Mutating a minibinder against 3-dehydroquinate dehydratase

A phenylalanine sat on a loop of the target, bacterial 3-dehydroquinate dehydratase, between a strand and a helix. In the starting model, a 66-residue minibinder paired its first strand with that target strand, laid its second helix against the target helix, and gathered hydrophobic side chains around the aromatic ring. All structures and effects on binding described here were computed, and none was measured.

Target sequence: MSNVVYLISGPNLDELGTREPAIYGATTLQQHVERFREGARRVGLGVTHVQSNFEGDLVEAIHQARLDDALAIVINAASLTHYSWSLRDALANFGGIKIEVHLSNPLAREDFRHVSTLAAVVDGSIAGFRELSYDLALAAVVARRDASASSATDPA

Starting binder: GDDDADEYPAVLRLRDADGELIEVVVELRDEDNIRLTPRGRAQLRAFFEAHPEFDPIYEVLMEANR

Computed backbone of the complex, before any changes:
């Protein structure tokens, strides 16, 4: 297992900071990523970031995380969250920590946004915390890594 | 309703080491920035007291809402 987190960003997230800031905040994707990298560095983790508007690119990024034996995937799949079985299947084959992130809470929006195809295959979901969402996702990765290490080294 | 601009739910769902899914719905308020309501603070405190292995998440939330 490498000490790397794959941060995967789905369609249109490269437009954060200019579109619907009342819903998503004024922070750009680059700012979210840089903040995540800084936090990860403080806990000894590297970050590989991939953003694409194309579902296939995101599937390939998940495959690469598996090939790299990455510690974790943190994924904001944007609208793909609600209907991408390809992402779900790719995530199911990744053996590391999996955290799903949304900047706004989909439960406060349209009914179809209440469904996540990824929810059943991830180790955690964080929704509705805006710019804190990525900080919380990193904290969830750390907490789960530390819980696994503590369990493995916790003698009877 | 869904249009209640003052208070809205946010969600933390976490799978523990035993594979059990634990969840807390946290009440937030969106005024100038995202804030915990008094109910939201109580929901978080109760959740993290029961699940101290997730303290790193709690610390991030509390620092942001000092």
């Amino acid at each position: 297992m490498s000490n790397v987190v794959y941060l995967i960003s789905g369609p249109n997230l490269d437009e954060l900071g200019t579109r619907e800031p009342a819903i998503y905040g004024a922070t750009t994707l680059q700012q979210h990523v840089e903040r995540f990298r800084e936090g990860a560095r403080r806990v000894g983790l590297g970050v590989t970031h991939v953003q694409s508007n194309f579902e296939g690119d995101l599937v390939e990024a998940i495959h690469q995380a598996r090939l790299d034996d990455a510690l974790a995937i943190v994924i904001n799949a944007a609208s793909l969250t609600h209907y991408s079985w390809s992402l779900r299947d790719a995530l199911a084959n990744f053996g590391g920590i999996k955290i799903e992130v949304h900047l706004s809470n989909p439960l406060a929006r349209e009914d179809f946004r209440h469904v996540s195809t990824l929810a059943a295959v991830v180790d955690g979901s964080i929704a509705g915390f805006r710019e804190l969402s990525y900080d919380l996702a990193l904290a969830a990765v750390v907490a789960r890594r530390d819980a696994s290490a503590s369990s493995a080294t916790d003698p009877a | 309703g869904d249009d209640d601009a003052d208070e809205y739910p946010a969600v933390l769902r976490l799978r523990d080491a035993d594979g059990e899914l634990i969840e807390v719905v946290v009440e937030l308020r969106d005024e100038d920035n995202i804030r915990l309501t008094p109910r939201g603070r109580a929901q978080l405190r109760a959740f993290f007291e029961a699940h101290p292995e997730f303290d790193p998440i709690y610390e991030v939330l509390m620092e942001a809402n000092r």

Each round mutated the best binder so far, called the parent sequence. Mutations came in groups, so explanations of individual effects are inferences.

Round 1 introduced A10V, R13V and L61M. On the binder's first strand, A10 touched target G128 and F129, the loop phenylalanine, while R13 paired its backbone with target S125. Helical L61 touched target F129 and L136. Predicted binding was far lower. The variant could not be placed reliably, though branched valine may have crowded the target loop.

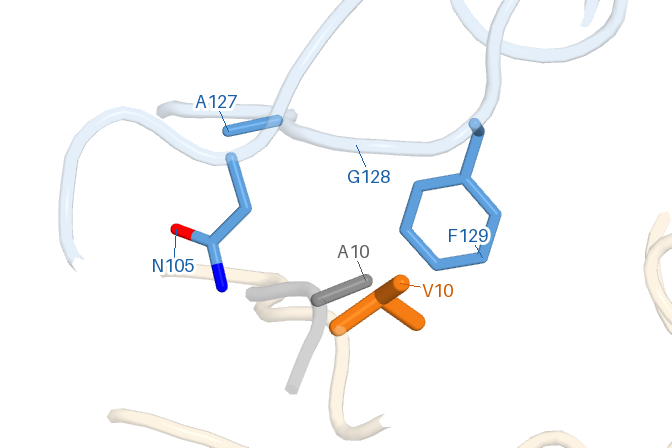
A10V beside target G128 and F129, with the old side chain gray, the new one orange and target residues blue. Dashes in these pictures mark polar contacts in a single prediction; the text goes by what most predictions agree on, which may be fewer bonds.

Round 2 combined A10V and L61E, both at positions facing target F129, with N65H, where the helical asparagine grazed target L132. The computed verdict was a severely impaired binder. Its placement was uncertain. Besides repeating the valine, it put a charge where leucine had met hydrophobic partners.

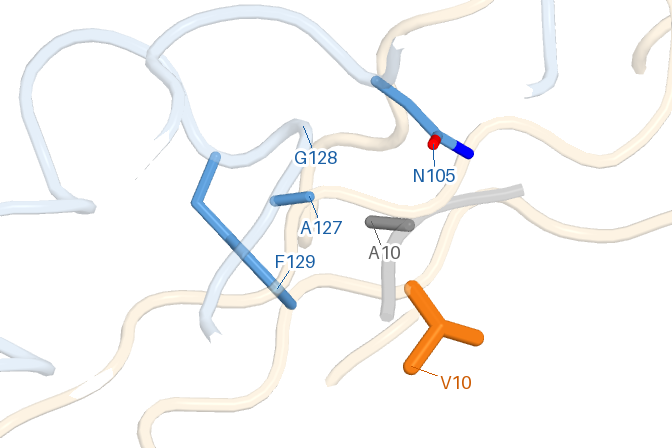
A10V near target G128 and F129, overlaid on the earlier design's pose.

Round 3 tried L14Y, F54V and A64V. Strand residue L14 skimmed target D123, G124 and A140, loop residue F54 brushed target A143, and helical A64 rested on target L132. The variant was predicted to engage the target much less strongly than the parent sequence. No dependable pose emerged, leaving the cause open.

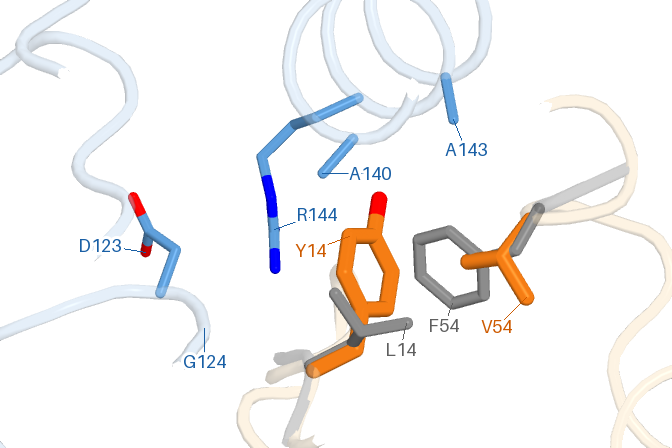
L14Y and F54V with target D123, G124, A140, A143 and R144.

Round 4 brought A10G and R13N to the paired strand, and L28T to a loop leucine touching target F129. Modelled in complex, the variant seemed a weaker binder. N13 kept the backbone pairing and added a hydrogen bond to target S125, but G10 only grazed the target and T28 lost steady contact. Reduced hydrophobic cover around F129 probably outweighed the gains.

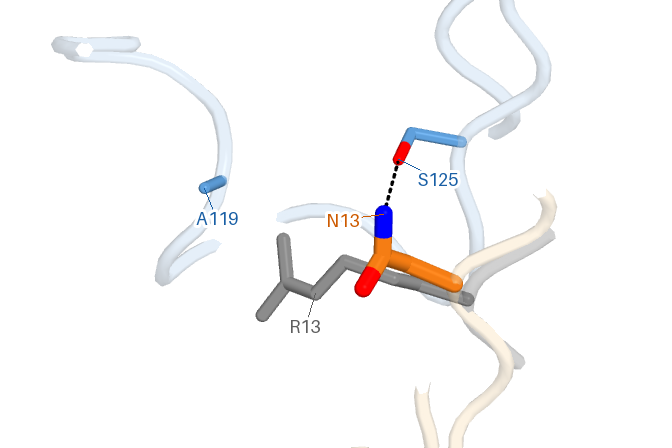
R13N with target A119 and S125.

Round 5 made L12F, D30T and I34L. Strand residue L12 lay against target I126 and F129, while in the binder's loop D30 formed a salt bridge with target R130 and I34 leaned on that arginine. Incorporating these mutations reduced predicted affinity. F12 kept the same partners and L34 moved to target F129 and L132, but T30 made no lasting contact. Losing the charge pair was a plausible cost.

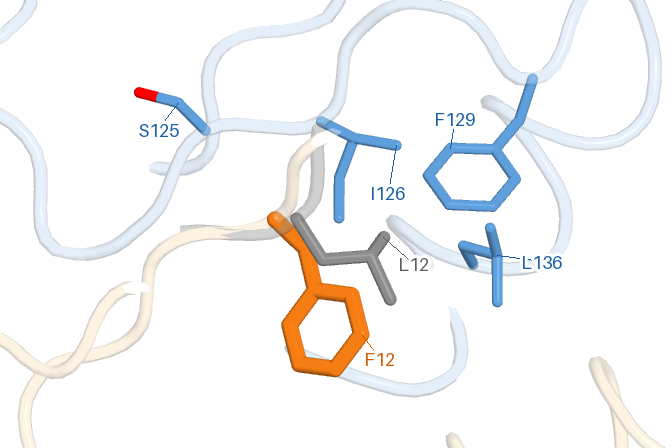
L12F with target S125, I126, F129 and L136.

Round 6 tested A10Q and R13V on the paired strand with V60M, at a helical valine contacting target D135 and L136. With these mutations, the modelled complex weakened sharply. No trustworthy pose was found, although glutamine may have needed more room than position 10 offered.

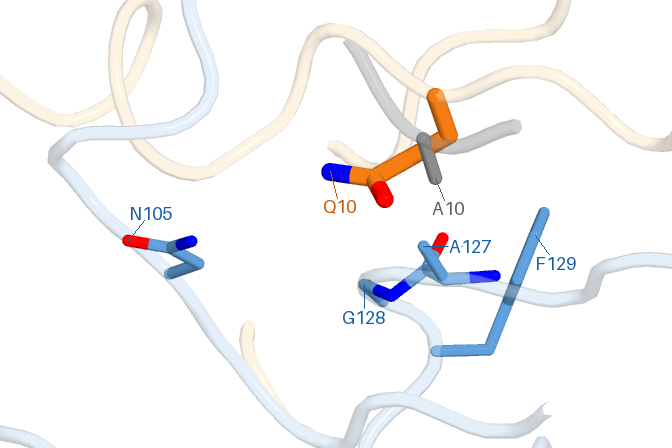
A10Q with target N105, A127, G128 and F129.

Round 7 introduced D30H, I57F and A64I. D30 supplied the bridge to target R130, helical I57 met target A139 and A140, and A64 met target L132. Predicted binding was much lower. H30 lost the bridge, I64 stayed on L132, and F57 shifted to target L136 and A139, while binder P56 left target A143. The larger side chains may have disturbed the fit between the helices.

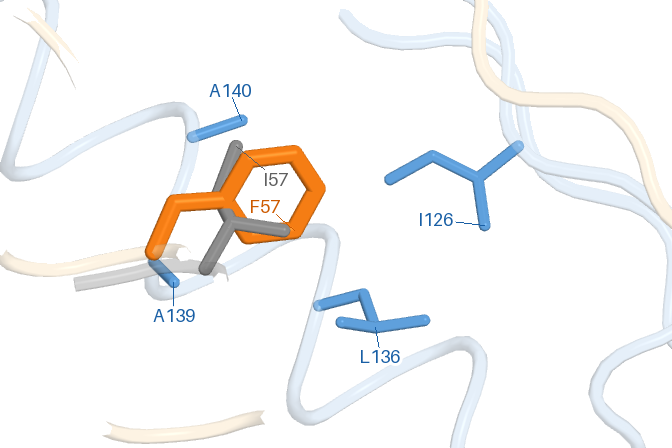
I57F with target I126, L136, A139 and A140.

Round 8 combined V11T, I22V and I34T. V11 paired its backbone with target A127, I22 on the second strand had no steady target partner, and I34 touched target R130. The computed verdict was an improved binder, and it became the parent sequence. T11 preserved the pairing, as suits a strand-favoring residue, and V22 remained off the interface. T34 settled against target F129 and L132, and binder E31 gained a backbone hydrogen bond to R130, although L28 loosened from F129. A better-seated loop may have helped.

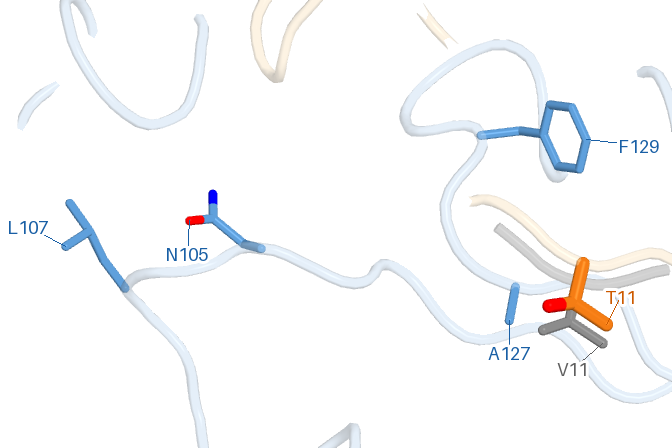
V11T with target N105, L107, A127 and F129.

Round 9 tried A10V, R15L and D16K along the first strand. A10 adjoined target F129, R15 hydrogen-bonded with target V122, D123 and R144, and D16 brushed R144. The variant was predicted to engage the target far less strongly than the parent sequence. Its pose was unresolved. Beyond possible crowding at position 10, leucine lacked arginine's hydrogen-bonding side chain, and lysine may have repelled R144.

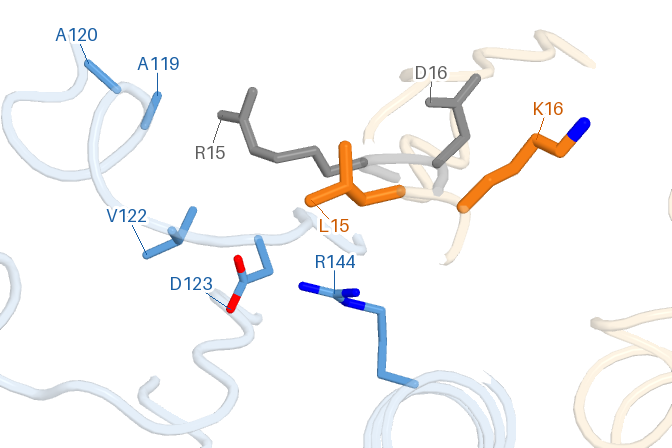
R15L and D16K with target V122, D123 and R144.

Round 10 made the loop mutations Y8H, E31D and E53Q. Y8 touched target P106, E31 had its backbone bond to target R130, and E53 skimmed target A143. In the model, the variant seemed about as good a binder as the parent sequence, which was retained. H8 and D31 lost their contacts while Q53 still skimmed A143, suggesting that the lost contacts contributed little.

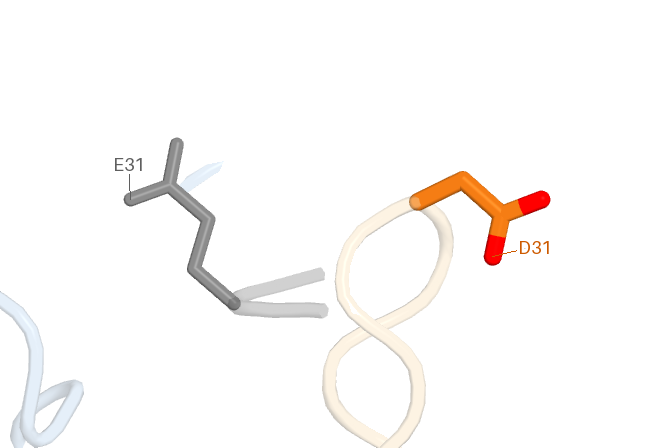
E31D, with the old binder overlaid on the new pose and no target residue near enough to draw.

Round 11 tested A10V, L12Y and T34Y, replacing residues that all touched target F129. Incorporating them greatly reduced predicted affinity. The binder could not be positioned with confidence, perhaps because so much added bulk overfilled the space around the ring.

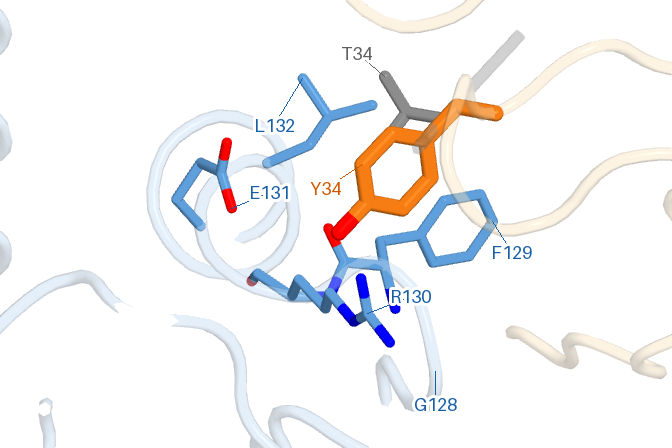
T34Y with target F129, R130 and L132.

Round 12 introduced L28I, D32W and L44A. In the binder's loop, L28 grazed target G128 and F129 and D32 grazed target R130. L44, in the first helix, had no steady target contact. With these mutations, the modelled complex strengthened greatly, and the variant became the parent sequence. W32 spread across target A22, I23, Y24, G25 and R130, whereas I28 only brushed G128 and A44 stayed clear. The broad indole ring, covering a new patch, was the likeliest contributor, though it was not tested alone.

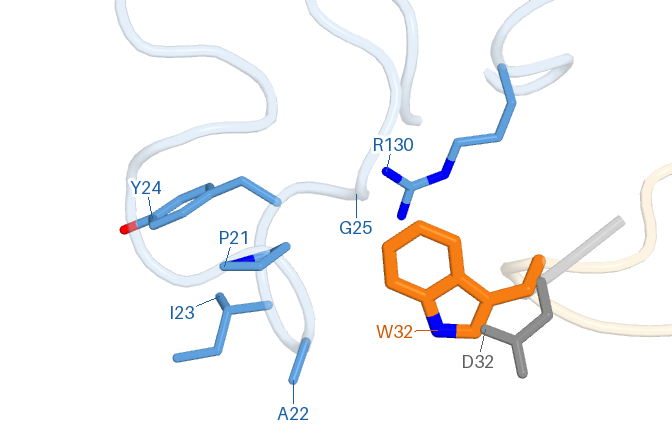
D32W with target A22, I23, Y24, G25 and R130.

Round 13 combined A10R, L12K and L61M, again at positions touching target F129. Predicted binding was far lower. No credible placement emerged. Long, charged side chains probably suited this close, hydrophobic patch poorly.

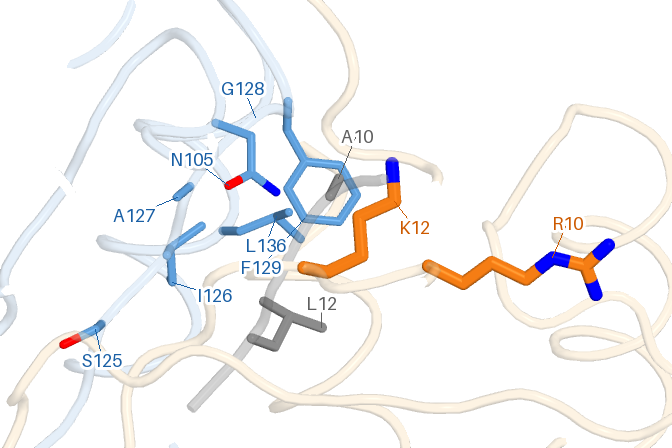
A10R and L12K near target I126, G128 and F129, overlaid on the earlier design's pose.

Round 14 tried D3N, L14G and I28A. D3, near the binder's amino terminus, had no lasting target contact, L14 skimmed target D123, G124 and A140, and I28 brushed target G128. The computed verdict was a badly impaired binder. N3 stayed clear, G14 lost A140 and A28 lost G128. Such small contact changes hardly explained the drop, so the larger side chains may have been supporting the binder's fold.

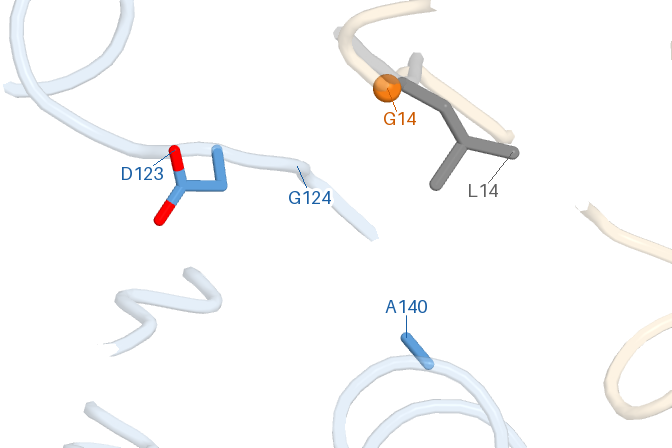
L14G with target D123, G124 and A140.

Round 15 made A10S, R13S and L21P. A10 touched target G128 and F129, R13 paired with target S125, and second-strand L21 grazed target A119 and V122. The variant was predicted to engage the target much less strongly than the parent sequence. S10 kept its partners and added a hydrogen bond to the G128 backbone, S13 stayed paired, and P21 lost contact. Proline, lacking a backbone amide hydrogen, may have disrupted the binder's sheet.

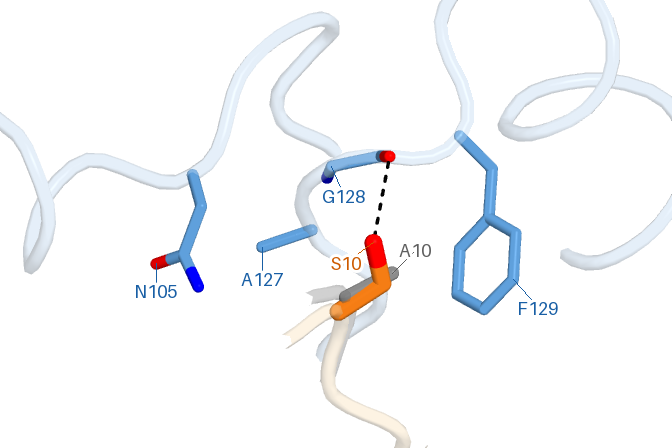
A10S with target N105, A127, G128 and F129.

Round 16 tested P9Q, E31K and L61H. P9, at the start of the first strand, made a backbone hydrogen bond to target N105, E31 made one to target R130, and L61 touched target F129. The modelled variant seemed a far weaker binder. Its pose was uncertain, but polar histidine beside F129 and lysine near R130 were both plausible liabilities.

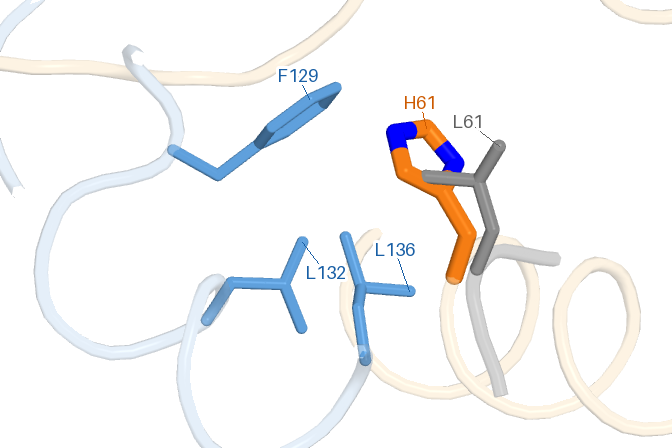
L61H with target F129, L132 and L136.

Round 17 introduced P56I, V60L and A64F along the second helix. P56 met target A143, V60 met target D135, L136 and A139, and A64 met target L132. Incorporating these mutations reduced predicted affinity. I56 added target V142 and F64 kept L132, but L60 lost A139. Bulkier residues apparently fitted the helical face less well.

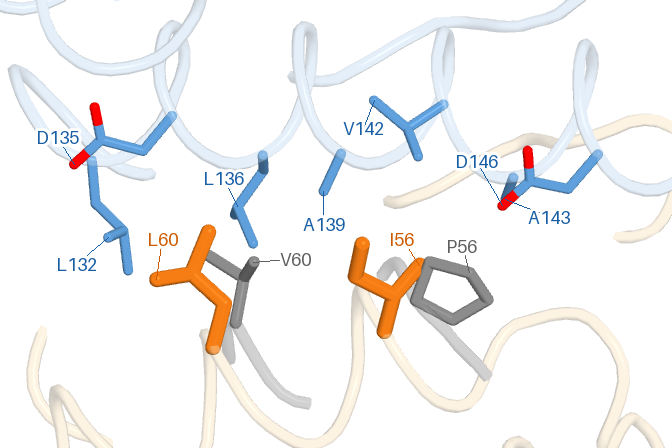
V60L and P56I with target D135, L136, A139, V142 and A143.

Round 18 combined E53K, V60T and L61M. E53 skimmed target A143, V60 lay on target D135, L136 and A139, and L61 touched target F129. With these mutations, the modelled complex weakened. K53 still skimmed A143 and M61 added L136, but T60 lost A139. Threonine resembles valine in shape, so its hydroxyl may have been unwelcome here.

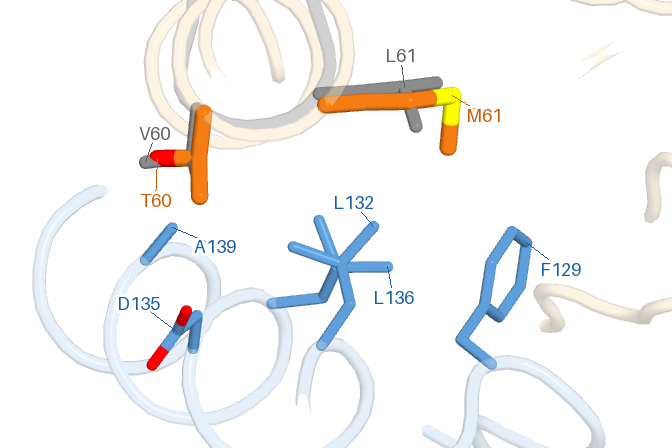
V60T and L61M with target F129, D135, L136 and A139.

Round 19 tried R15H, P56F and V60R. R15 bonded with target V122, D123 and R144, P56 met target A143, and V60 lay against the target helix. Predicted binding was far lower. H15 lost the V122 bond but gained another to D123, and F56 moved to target A139. R60 formed a salt bridge with target D135 but lost A139 and approached target R35, whose like charge may have offset the gain.

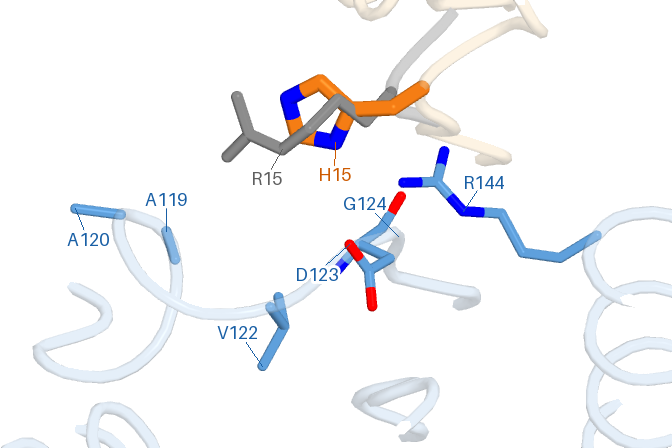
R15H with target V122, D123 and R144.

The best design was the round 12 variant, carrying V11T, I22V, L28I, D32W, I34T and L44A. It was predicted to bind far better than the starting binder, with a confidently modelled interface in which T11 also hydrogen-bonded to target N105.

Final binder: GDDDADEYPATLRLRDADGELVEVVVEIRDEWNTRLTPRGRAQARAFFEAHPEFDPIYEVLMEANR

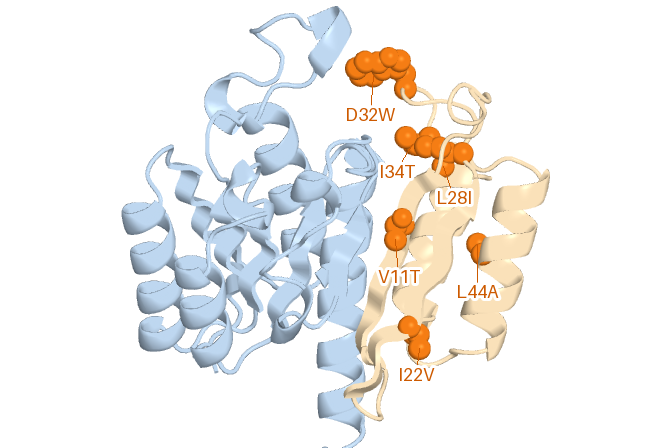
The whole final complex, with the target pale blue, the binder pale orange and side chains differing from the start as orange spheres.

The predictions favored a binder strand paired through T11, R13 and R15 with target A127, S125 and D123, with arginine at 15 also reaching the V122 backbone. Around target F129 they favored alanine at 10 and hydrophobic L12, V26 and L61. Every variant replacing A10 fared worse, though always alongside other mutations. In the binder's loop, they favored a broad aromatic at 32 against target A22 to G25 and R130, a small threonine at 34, and retention of aspartate at 30. Against the target helix, they favored the modest nonpolar side chains of P56, I57, V60 and A64.

The changes to avoid, on these predictions, were bulk or charge around target F129, larger residues between the helices, glycine or proline substitutions within the binder's strands, and new polar contacts gained at the expense of hydrophobic fit.